# Mutating a nanobody against a Lysinibacillus TetR regulator

The target is a TetR family transcriptional regulator from Lysinibacillus.

Target sequence: MEASMKKKEEERKKQIMKAAFDAVSKLGYDNVTLQDIANHANVSKGVVHYYFTSKQNILLELLESTTNKIYSFEIKEIAKYETAIEKLHAYLNAVFVSPQDNKKFYRVYLDFLAQANGNEAYKKINLKFYENCWGIGQEIIKLGQHEGVFCQDMDSLASAKMMRAMIDGSLIQWLTDDLKEQHQYYKETCLNSILKLLKT

Starting nanobody, numbered sequentially along the chain: QVQLVETGGGLVQPGGSLRLSCTASGFSSTNRAMTWYRQAPGKQRELVAVILLDNDDTNYTDSVRGRFTISRDNTKNMVYLQMNSLKPEDTAVYYCNVFLSASWGQGTQVTVSS

This is the structural model for those sequences.
């Protein structure tokens, strides 16, 4: 009975955060109001305030939730495979999941980064997101070094950080390269460049 | 260094059940998933199940979905694989692993035969 009420409350929070994600990706963070979020969620502004104290609070919880979901999805996809090279392919496929999902995410994420200057709560969430990504990359690299397929004298953490930088840079450039069919090109080019970096 | 100990394997008849256990130690605070793999004679090791340690979300390979359940003890670094409705094609050495660890335990043999 208490579990059923908590489940309904969690569903309502998810509904509002999904609406916030959609609204921010469409209108931009600065232009979105709590009323816009309420309208997207088909709830009153009072209901939004019941669950969240401010627009900033919604964005913080949204980014924390979204980045945790990304991490969980990546782990599940990578876990399907045994070898480092297979895991790297699965990781890149999970990151370059689709043009539609990548467009929505990077629009919101770039807004988040623009708002994070001078805000310690945003900086902490972003650092956790980076550390999760670096951890995945580092462990894939270390596994490939153990298997003898990646370069032995390479700093695995430094290389994992460069992997994430290449991925982010590729998706940011793709986002502004207004041609959907190029998403696969950016994924393939990024993956090939990472493989060359790791195999030297 | 990650250390893994699998137990609970054995010989069972088709349709039977087994519960495998895995004790893991030495993994870092960033390890957030545990997995079960299996390796049948002459085959490559394959994923069976995964559990995320922060929220207990699970996933399974299609051939075991609905028959196997991965779970863990929240108070311990222990992971379980409950295997029901076992089939001869489930015969394999079963391994647990901490997400992306290069270290493997000895595994535990599961044999399903009439």
């Amino acid at each position: 009975m208490e579990a059923s009420m908590k489940k309904k409350e969690e569903e309502r929070k998810k509904q509002i955060m999904k609406a916030a994600f959609d609204a921010v990706s469409k209108l931009g963070y600065d232009n979105v109001t709590l009323q816009d979020i309420a309208n997207h969620a088909n709830v009153s502004k009072g209901v939004v305030h019941y669950y969240f104290t401010s627009k900033q609070n919604i964005l913080l919880e949204l980014l924390e939730s979204t980045t945790n979901k990304i991490y969980s999805f990546e782990i599940k996809e990578i876990a399907k495979y045994e070898t480092a090279i297979e895991k790297l392919h699965a990781y890149l496929n999970a990151v370059f999941v689709s043009p539609q999902d990548n467009k929505k995410f990077y629009r919101v994420y770039l807004d988040f980064l623009a708002q994070a200057n001078g805000n310690e709560a945003y900086k902490k969430i972003n650092l956790k997101f980076y550390e999760n990504c670096w951890g995945i990359g580092q462990e894939i690299i270390k596994l490939g070094q153990h298997e003898g397929v990646f370069c032995q004298d390479m700093d695995s953490l430094a290389s994992a950080k460069m992997m994430r930088a290449m991925i982010d840079g590729s998706l940011i450039q793709w986002l502004t390269d207004d041609l959907k069919e190029q998403h696969q090109y950016y994924k393939e080019t990024c993956l090939n460049s990472i493989l060359k970096l790791l195999k030297t | 260094q990650v250390q893994l100990v699998e137990t609970g394997g054995g010989l069972v008849q088709p349709g039977g059940s087994l519960r495998l256990s895995c004790t893991a130690s030495g993994f870092s605070s960033t390890n957030r998933a545990m997995t079960w793999y299996r390796q049948a004679p002459g085959k490559q090791r394959e994923l069976v199940a995964v559990i995320l340690l922060d929220n207990d979300d699970t996933n399974y390979t299609d051939s075991v979905r609905g028959r196997f359940t991965i779970s863990r003890d929240n108070t311990k670094n222990m992971v379980y694989l409950q295997m029901n409705s076992l089939k001869p094609e489930d015969t394999a050495v079963y391994y647990c692993n901490v997400f992306l660890s290069a270290s493997w335990g000895q595994g535990t043999q599961v044999t399903v035969s009439s």

All structures and binding effects here are computed, so however plausible they look, none has been measured.

## The rim: CDR3 and CDR1

Mutating the binder's alanine 102 to glutamate is predicted to be very harmful. Ala102 rests against the target's His146, whereas the variant has no reliable pose. A longer, charged side chain may not fit this edge, so the starting design remains the parent.

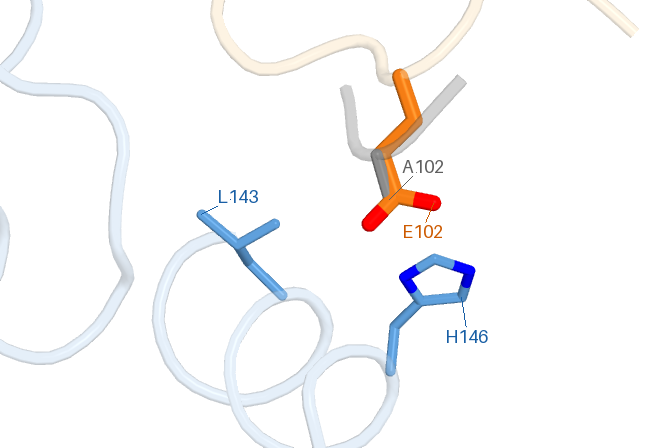
Alanine 102 to glutamate near target Leu143 and His146, with the old side chain gray, the new one orange and target residues blue. These views use one predicted model apiece and draw its polar contacts as dashes; the text counts only contacts that most of the models share.

With arginine 32 to serine, the nanobody is much less likely to bind, by the model. Arg32 lies against target Tyr71, close to the like-charged Lys128. Serine removes that potential repulsion, yet the model cannot place the variant with confidence, perhaps because the long side chain's contact matters more. Arginine stays.

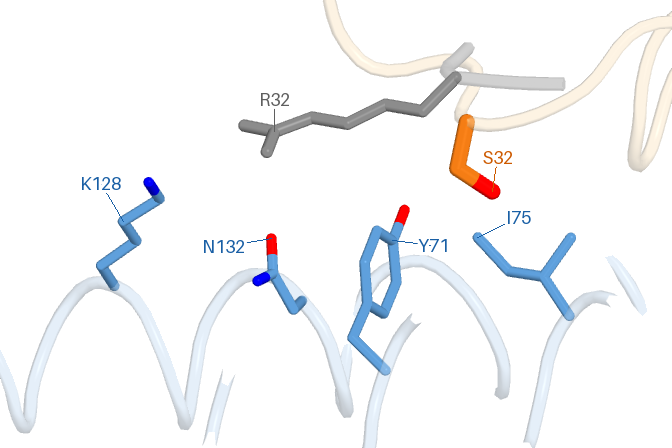
Arginine 32 to serine, overlaid on the parent's pose, with target Tyr71, Ile75, Lys128 and Asn132.

## CDR2 and its surroundings

Leucine 52 to tryptophan is predicted to be harmful. Leu52 sits on a target helix, against Ser72, Ile75 and Lys76. The variant has no dependable pose, which suggests too little room for the large ring, and it is dropped.

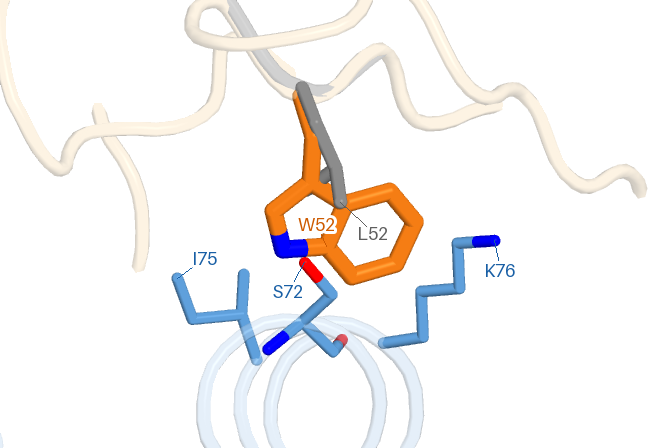
Leucine 52 to tryptophan, overlaid on the parent's pose, with target Ser72, Ile75 and Lys76.

Changing leucine 52 to aspartate makes binding far less likely, by the model, and again leaves the pose uncertain. Aspartate could in principle pair with target Lys76, but burying a charge beside Ile75 probably costs more than that would return. The parent is unchanged.

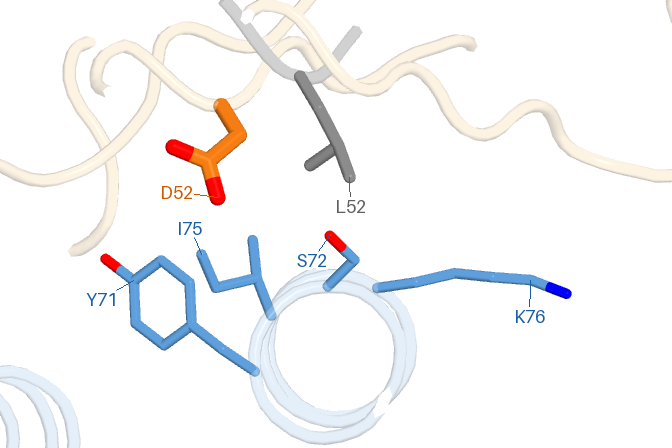
Leucine 52 to aspartate, with target Tyr71, Ser72, Ile75 and Lys76.

Aspartate 54 to leucine is predicted to be helpful. Asp54 has no consistent partner, while leucine reaches target Lys128, and the binder's Arg32 picks up target Gly135. Lysine has a long hydrocarbon stem, so it can offer a nonpolar contact despite its charge. This variant becomes the parent.

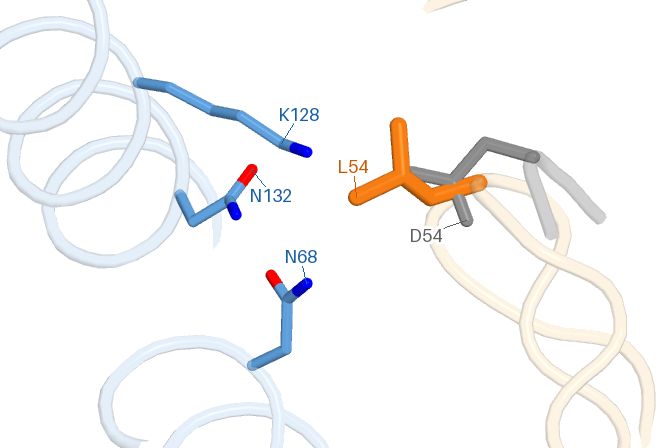
Aspartate 54 to leucine, with the old binder overlaid on the new pose, near target Asn68, Lys128 and Asn132.

## Between the target's helices

Arginine 32 to threonine is predicted to be very harmful and is not kept. The parent's arginine spans target Tyr71 and Gly135, but with threonine no convincing pose emerges. Like serine, it is probably too short for this site.

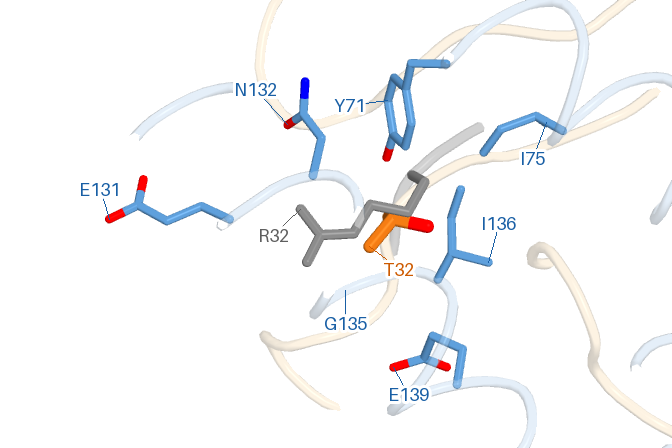
Arginine 32 to threonine, with target residues including Tyr71, Ile75, Gly135 and Glu139.

Swapping leucine 100 to phenylalanine makes the nanobody more likely to bind, by the model. The ring retains leucine's contacts with target Lys87, Glu139 and Ile140 and adds Ile78 and Ile136, apparently filling a hydrophobic pocket more completely. The binder's Phe99 trades target Ile78 for Glu139, and its Arg32 leaves target Gly135. Phe100 is carried forward.

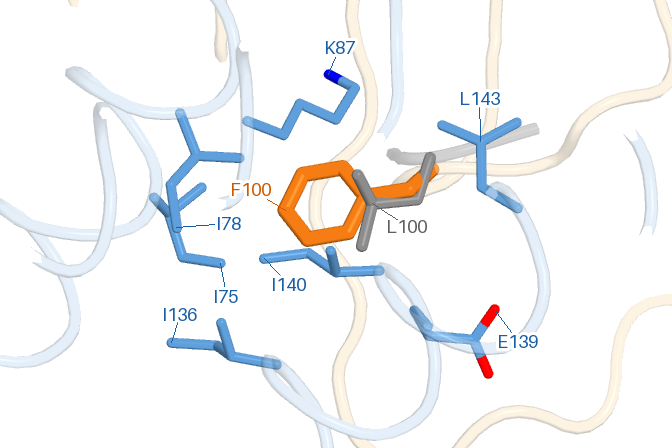
Leucine 100 to phenylalanine, with target residues including Ile78, Lys87, Ile136 and Ile140.

Combining leucine 54 to isoleucine with phenylalanine 100 to leucine is predicted to be harmful. In this parent Leu54 meets target Asn68, whereas isoleucine only grazes Tyr71 and Lys128. Leu100 gives up target Ile78 and Ile136, and the binder's Arg32 and Phe99 revert to their earlier contacts. Losing the ring could account for the result, so the effect of Ile54 is unclear. Neither mutation is kept.

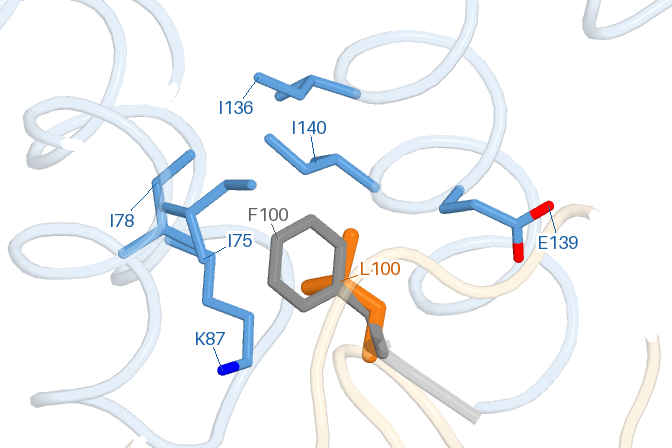
Phenylalanine 100 to leucine in the double variant, with target residues including Ile78, Ile136 and Ile140.

For phenylalanine 99 to leucine, the predicted effect is helpful. Phe99 touches target Ile75, Gly135, Ile136 and Glu139. Leucine keeps Ile75 and turns toward Ile78 and Ala79, while the binder's Arg32 regains target Gly135. The smaller side chain may fit better beside Phe100, and this variant is the new parent.

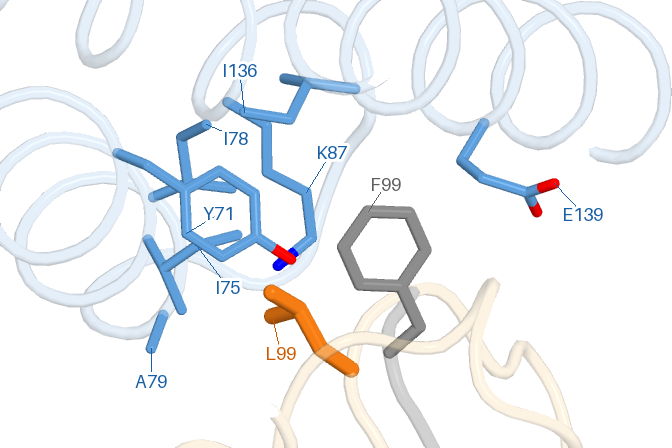
Phenylalanine 99 to leucine, with target residues including Ile75, Ile78, Ala79 and Glu139.

## Around Lys76 and the CDR3 pocket

Asparagine 59 to glutamate is predicted to be harmless, though no gain. Both residues lie against target Lys76, and the new charge forms no salt bridge. An opposite charge nearby evidently does not guarantee a benefit, and Asn59 stays.

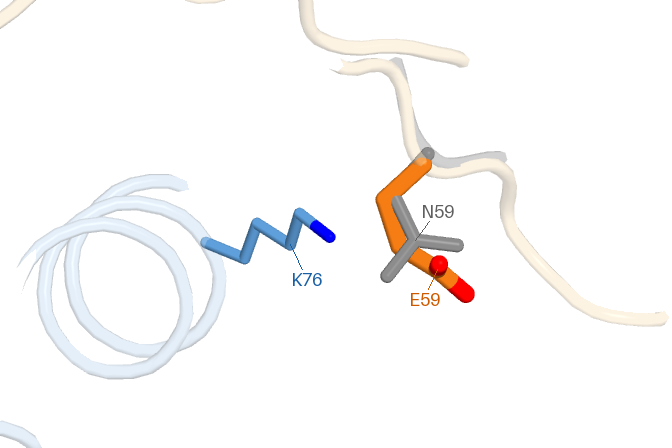
Asparagine 59 to glutamate, beside target Lys76.

On its own, phenylalanine 100 to leucine now leaves the nanobody much less likely to bind, by the model. Leucine still reaches target Lys87 and Glu139 but loses Ile78 and Ile140. The ring's contact with the pocket's isoleucines seems to be what counts, and the parent keeps it.

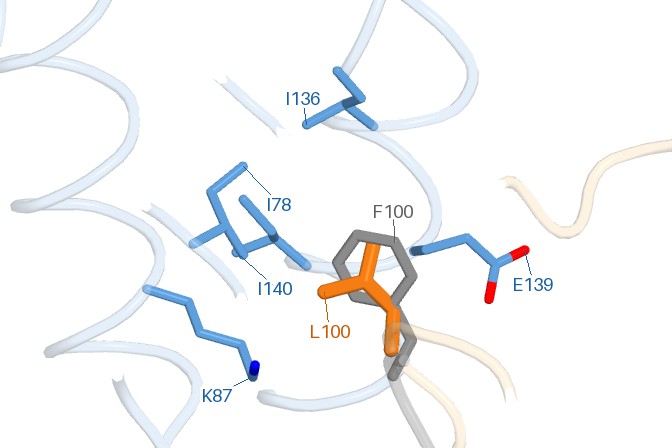
Phenylalanine 100 to leucine, with target Ile78, Lys87, Ile136, Glu139 and Ile140.

Leucine 52 to valine together with leucine 53 to threonine is predicted to be helpful. Val52 holds on to target Ser72 and Ile75 and adds Lys76, which Leu52 no longer reaches in this parent. Position 53 has no stable target contact either way.

Elsewhere, the binder's Ser29 gains a hydrogen bond to target Glu139, its Val50 meets target Lys76, and its Leu54 meets target Asn68. The loop may be settling more closely against the helix, but the credit cannot be divided between the mutations. Both are carried forward.

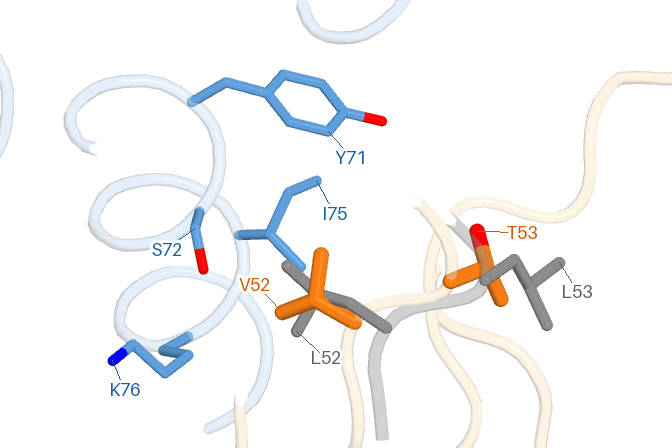
Leucine 52 to valine and leucine 53 to threonine, with target Tyr71, Ser72, Ile75 and Lys76.

## Across the three loops

With arginine 32 to tyrosine, the nanobody is about as likely to bind as its parent, by the model. Both side chains cover target Tyr71, Ile75 and Gly135. Tyrosine exchanges the hydrogen bond to Tyr71 for one to the Gly135 backbone and also touches Glu139. Given the serine and threonine results, reach seems more important here than positive charge. Arg32 is retained.

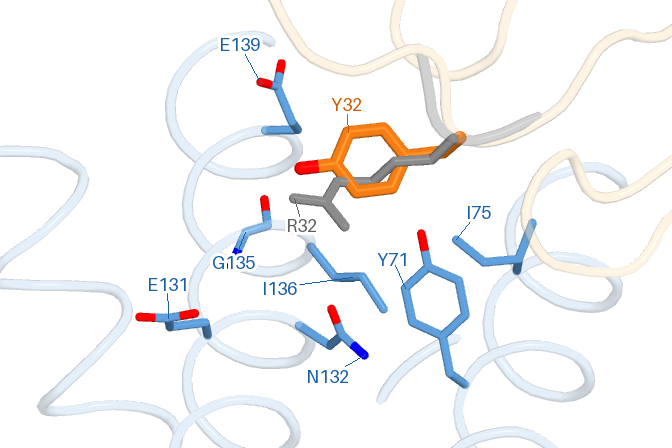
Arginine 32 to tyrosine, with target residues including Tyr71, Ile75, Gly135 and Glu139.

Pairing leucine 54 to tyrosine with phenylalanine 100 to glycine is predicted to be harmful. Tyr54 keeps leucine's contacts with target Asn68 and Tyr71 and adds a hydrogen bond to Asn68. Glycine vacates the pocket, just brushing target Leu143, and the binder's Arg32 loses target Ile75.

The empty pocket is the likely cause. The penalty is milder than for Leu100 alone, so Tyr54 may compensate, but it is not tested separately. The parent stands.

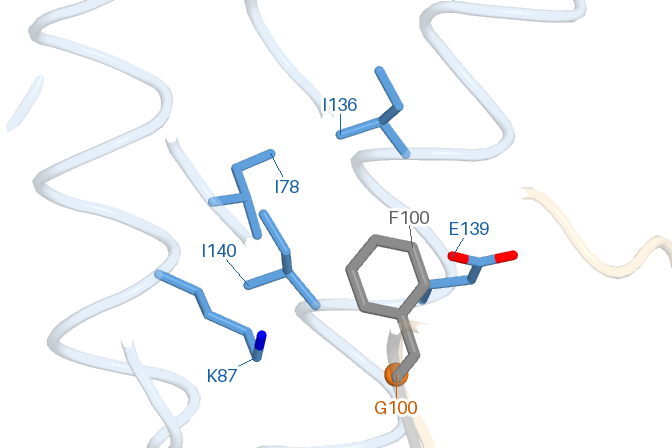
Phenylalanine 100 to glycine in the double variant, with target Ile78, Lys87, Ile136, Glu139 and Ile140.

Asparagine 59 to glutamine is predicted to make no real difference. The longer amide touches target Lys76 just as asparagine does. As with glutamate, the position looks tolerant, and the mutation is not adopted.

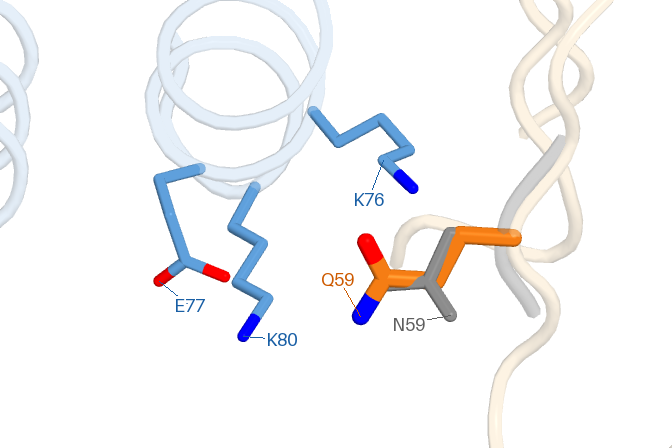
Asparagine 59 to glutamine, with target Lys76, Glu77 and Lys80.

Replacing the binder's asparagine 55 with tyrosine is predicted to be harmless but no better. Asn55 only skims target Ser72, while the ring lies against Asn68. A contact on this polar edge may bury too little to matter, and Asn55 remains.

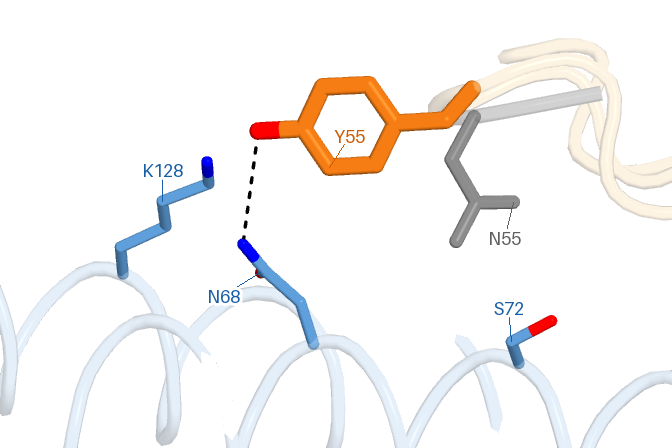
Asparagine 55 to tyrosine, with target Asn68, Ser72 and Lys128.

Serine 29 to isoleucine plus leucine 99 to isoleucine makes binding less likely, by the model. Ile29 cannot make serine's hydrogen bond to target Glu139 and finds no other partner. Ile99 keeps target Ile75, Ile78 and Ala79 but lacks Leu99's backbone hydrogen bond to Lys87.

The binder's Phe100 gains target Ile75, while its Arg32 loses both Tyr71 and Ile75 on the target. Either mutation could be responsible for the penalty, and neither is kept.

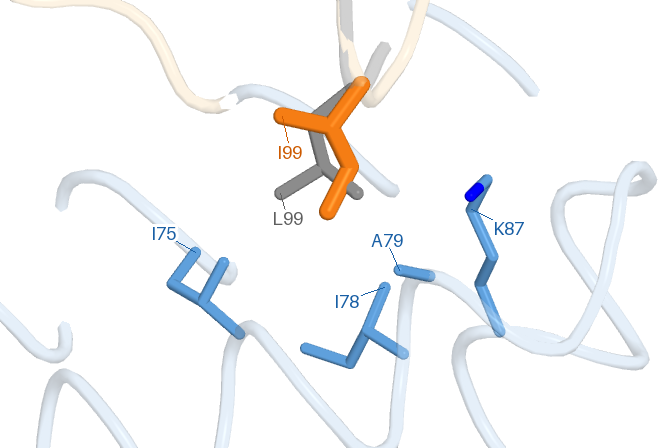
Leucine 99 to isoleucine in the double variant, with target Ile75, Ile78, Ala79 and Lys87.

## The whole interface

The best design carries Val52, Thr53, Leu54, Leu99 and Phe100. By the model, it is far more likely to bind than the starting nanobody, and its interface is predicted with confidence.

Final sequence: QVQLVETGGGLVQPGGSLRLSCTASGFSSTNRAMTWYRQAPGKQRELVAVIVTLNDDTNYTDSVRGRFTISRDNTKNMVYLQMNSLKPEDTAVYYCNVLFSASWGQGTQVTVSS

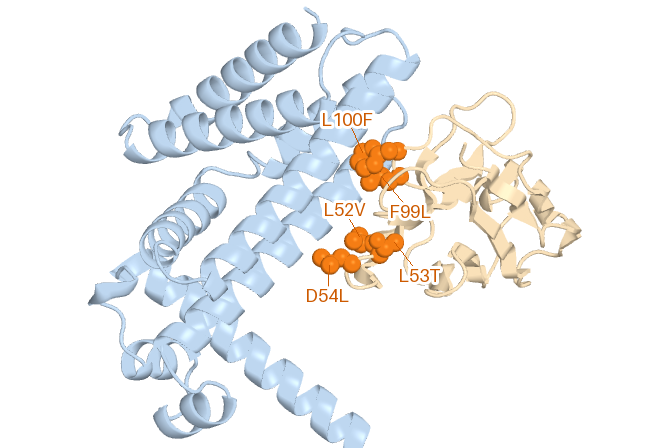
The final complex, with the target pale blue, the binder pale orange and the mutated side chains as orange spheres.

The predictions favor a well-fitted hydrophobic center. Binder position 100 does best with phenylalanine, lying among target Ile78, Ile136 and Ile140, and position 99 with leucine against Ile75, Ile78 and Ala79. In CDR2, they favor a modest nonpolar side chain at 52, with valine tested only alongside Thr53, and leucine over aspartate at 54. Position 32 needs something long, such as arginine or tyrosine, to span target Tyr71 and Gly135.

Around this center, the binder's Ser29 hydrogen bonds to target Glu139, and its Asp57 forms a salt bridge with target Lys76. The framework's Tyr37, Arg45, Leu47 and Trp104 cover the target stretch from Ala79 to Glu82. Apart from Ser29, changed only in a double variant, these supporting residues are untested.

The mutations tried at binder positions 55 and 59 offer no predicted gain. The predictions argue against short side chains at 32, tryptophan or aspartate at 52, glutamate at 102, and shrinking the ring at 100.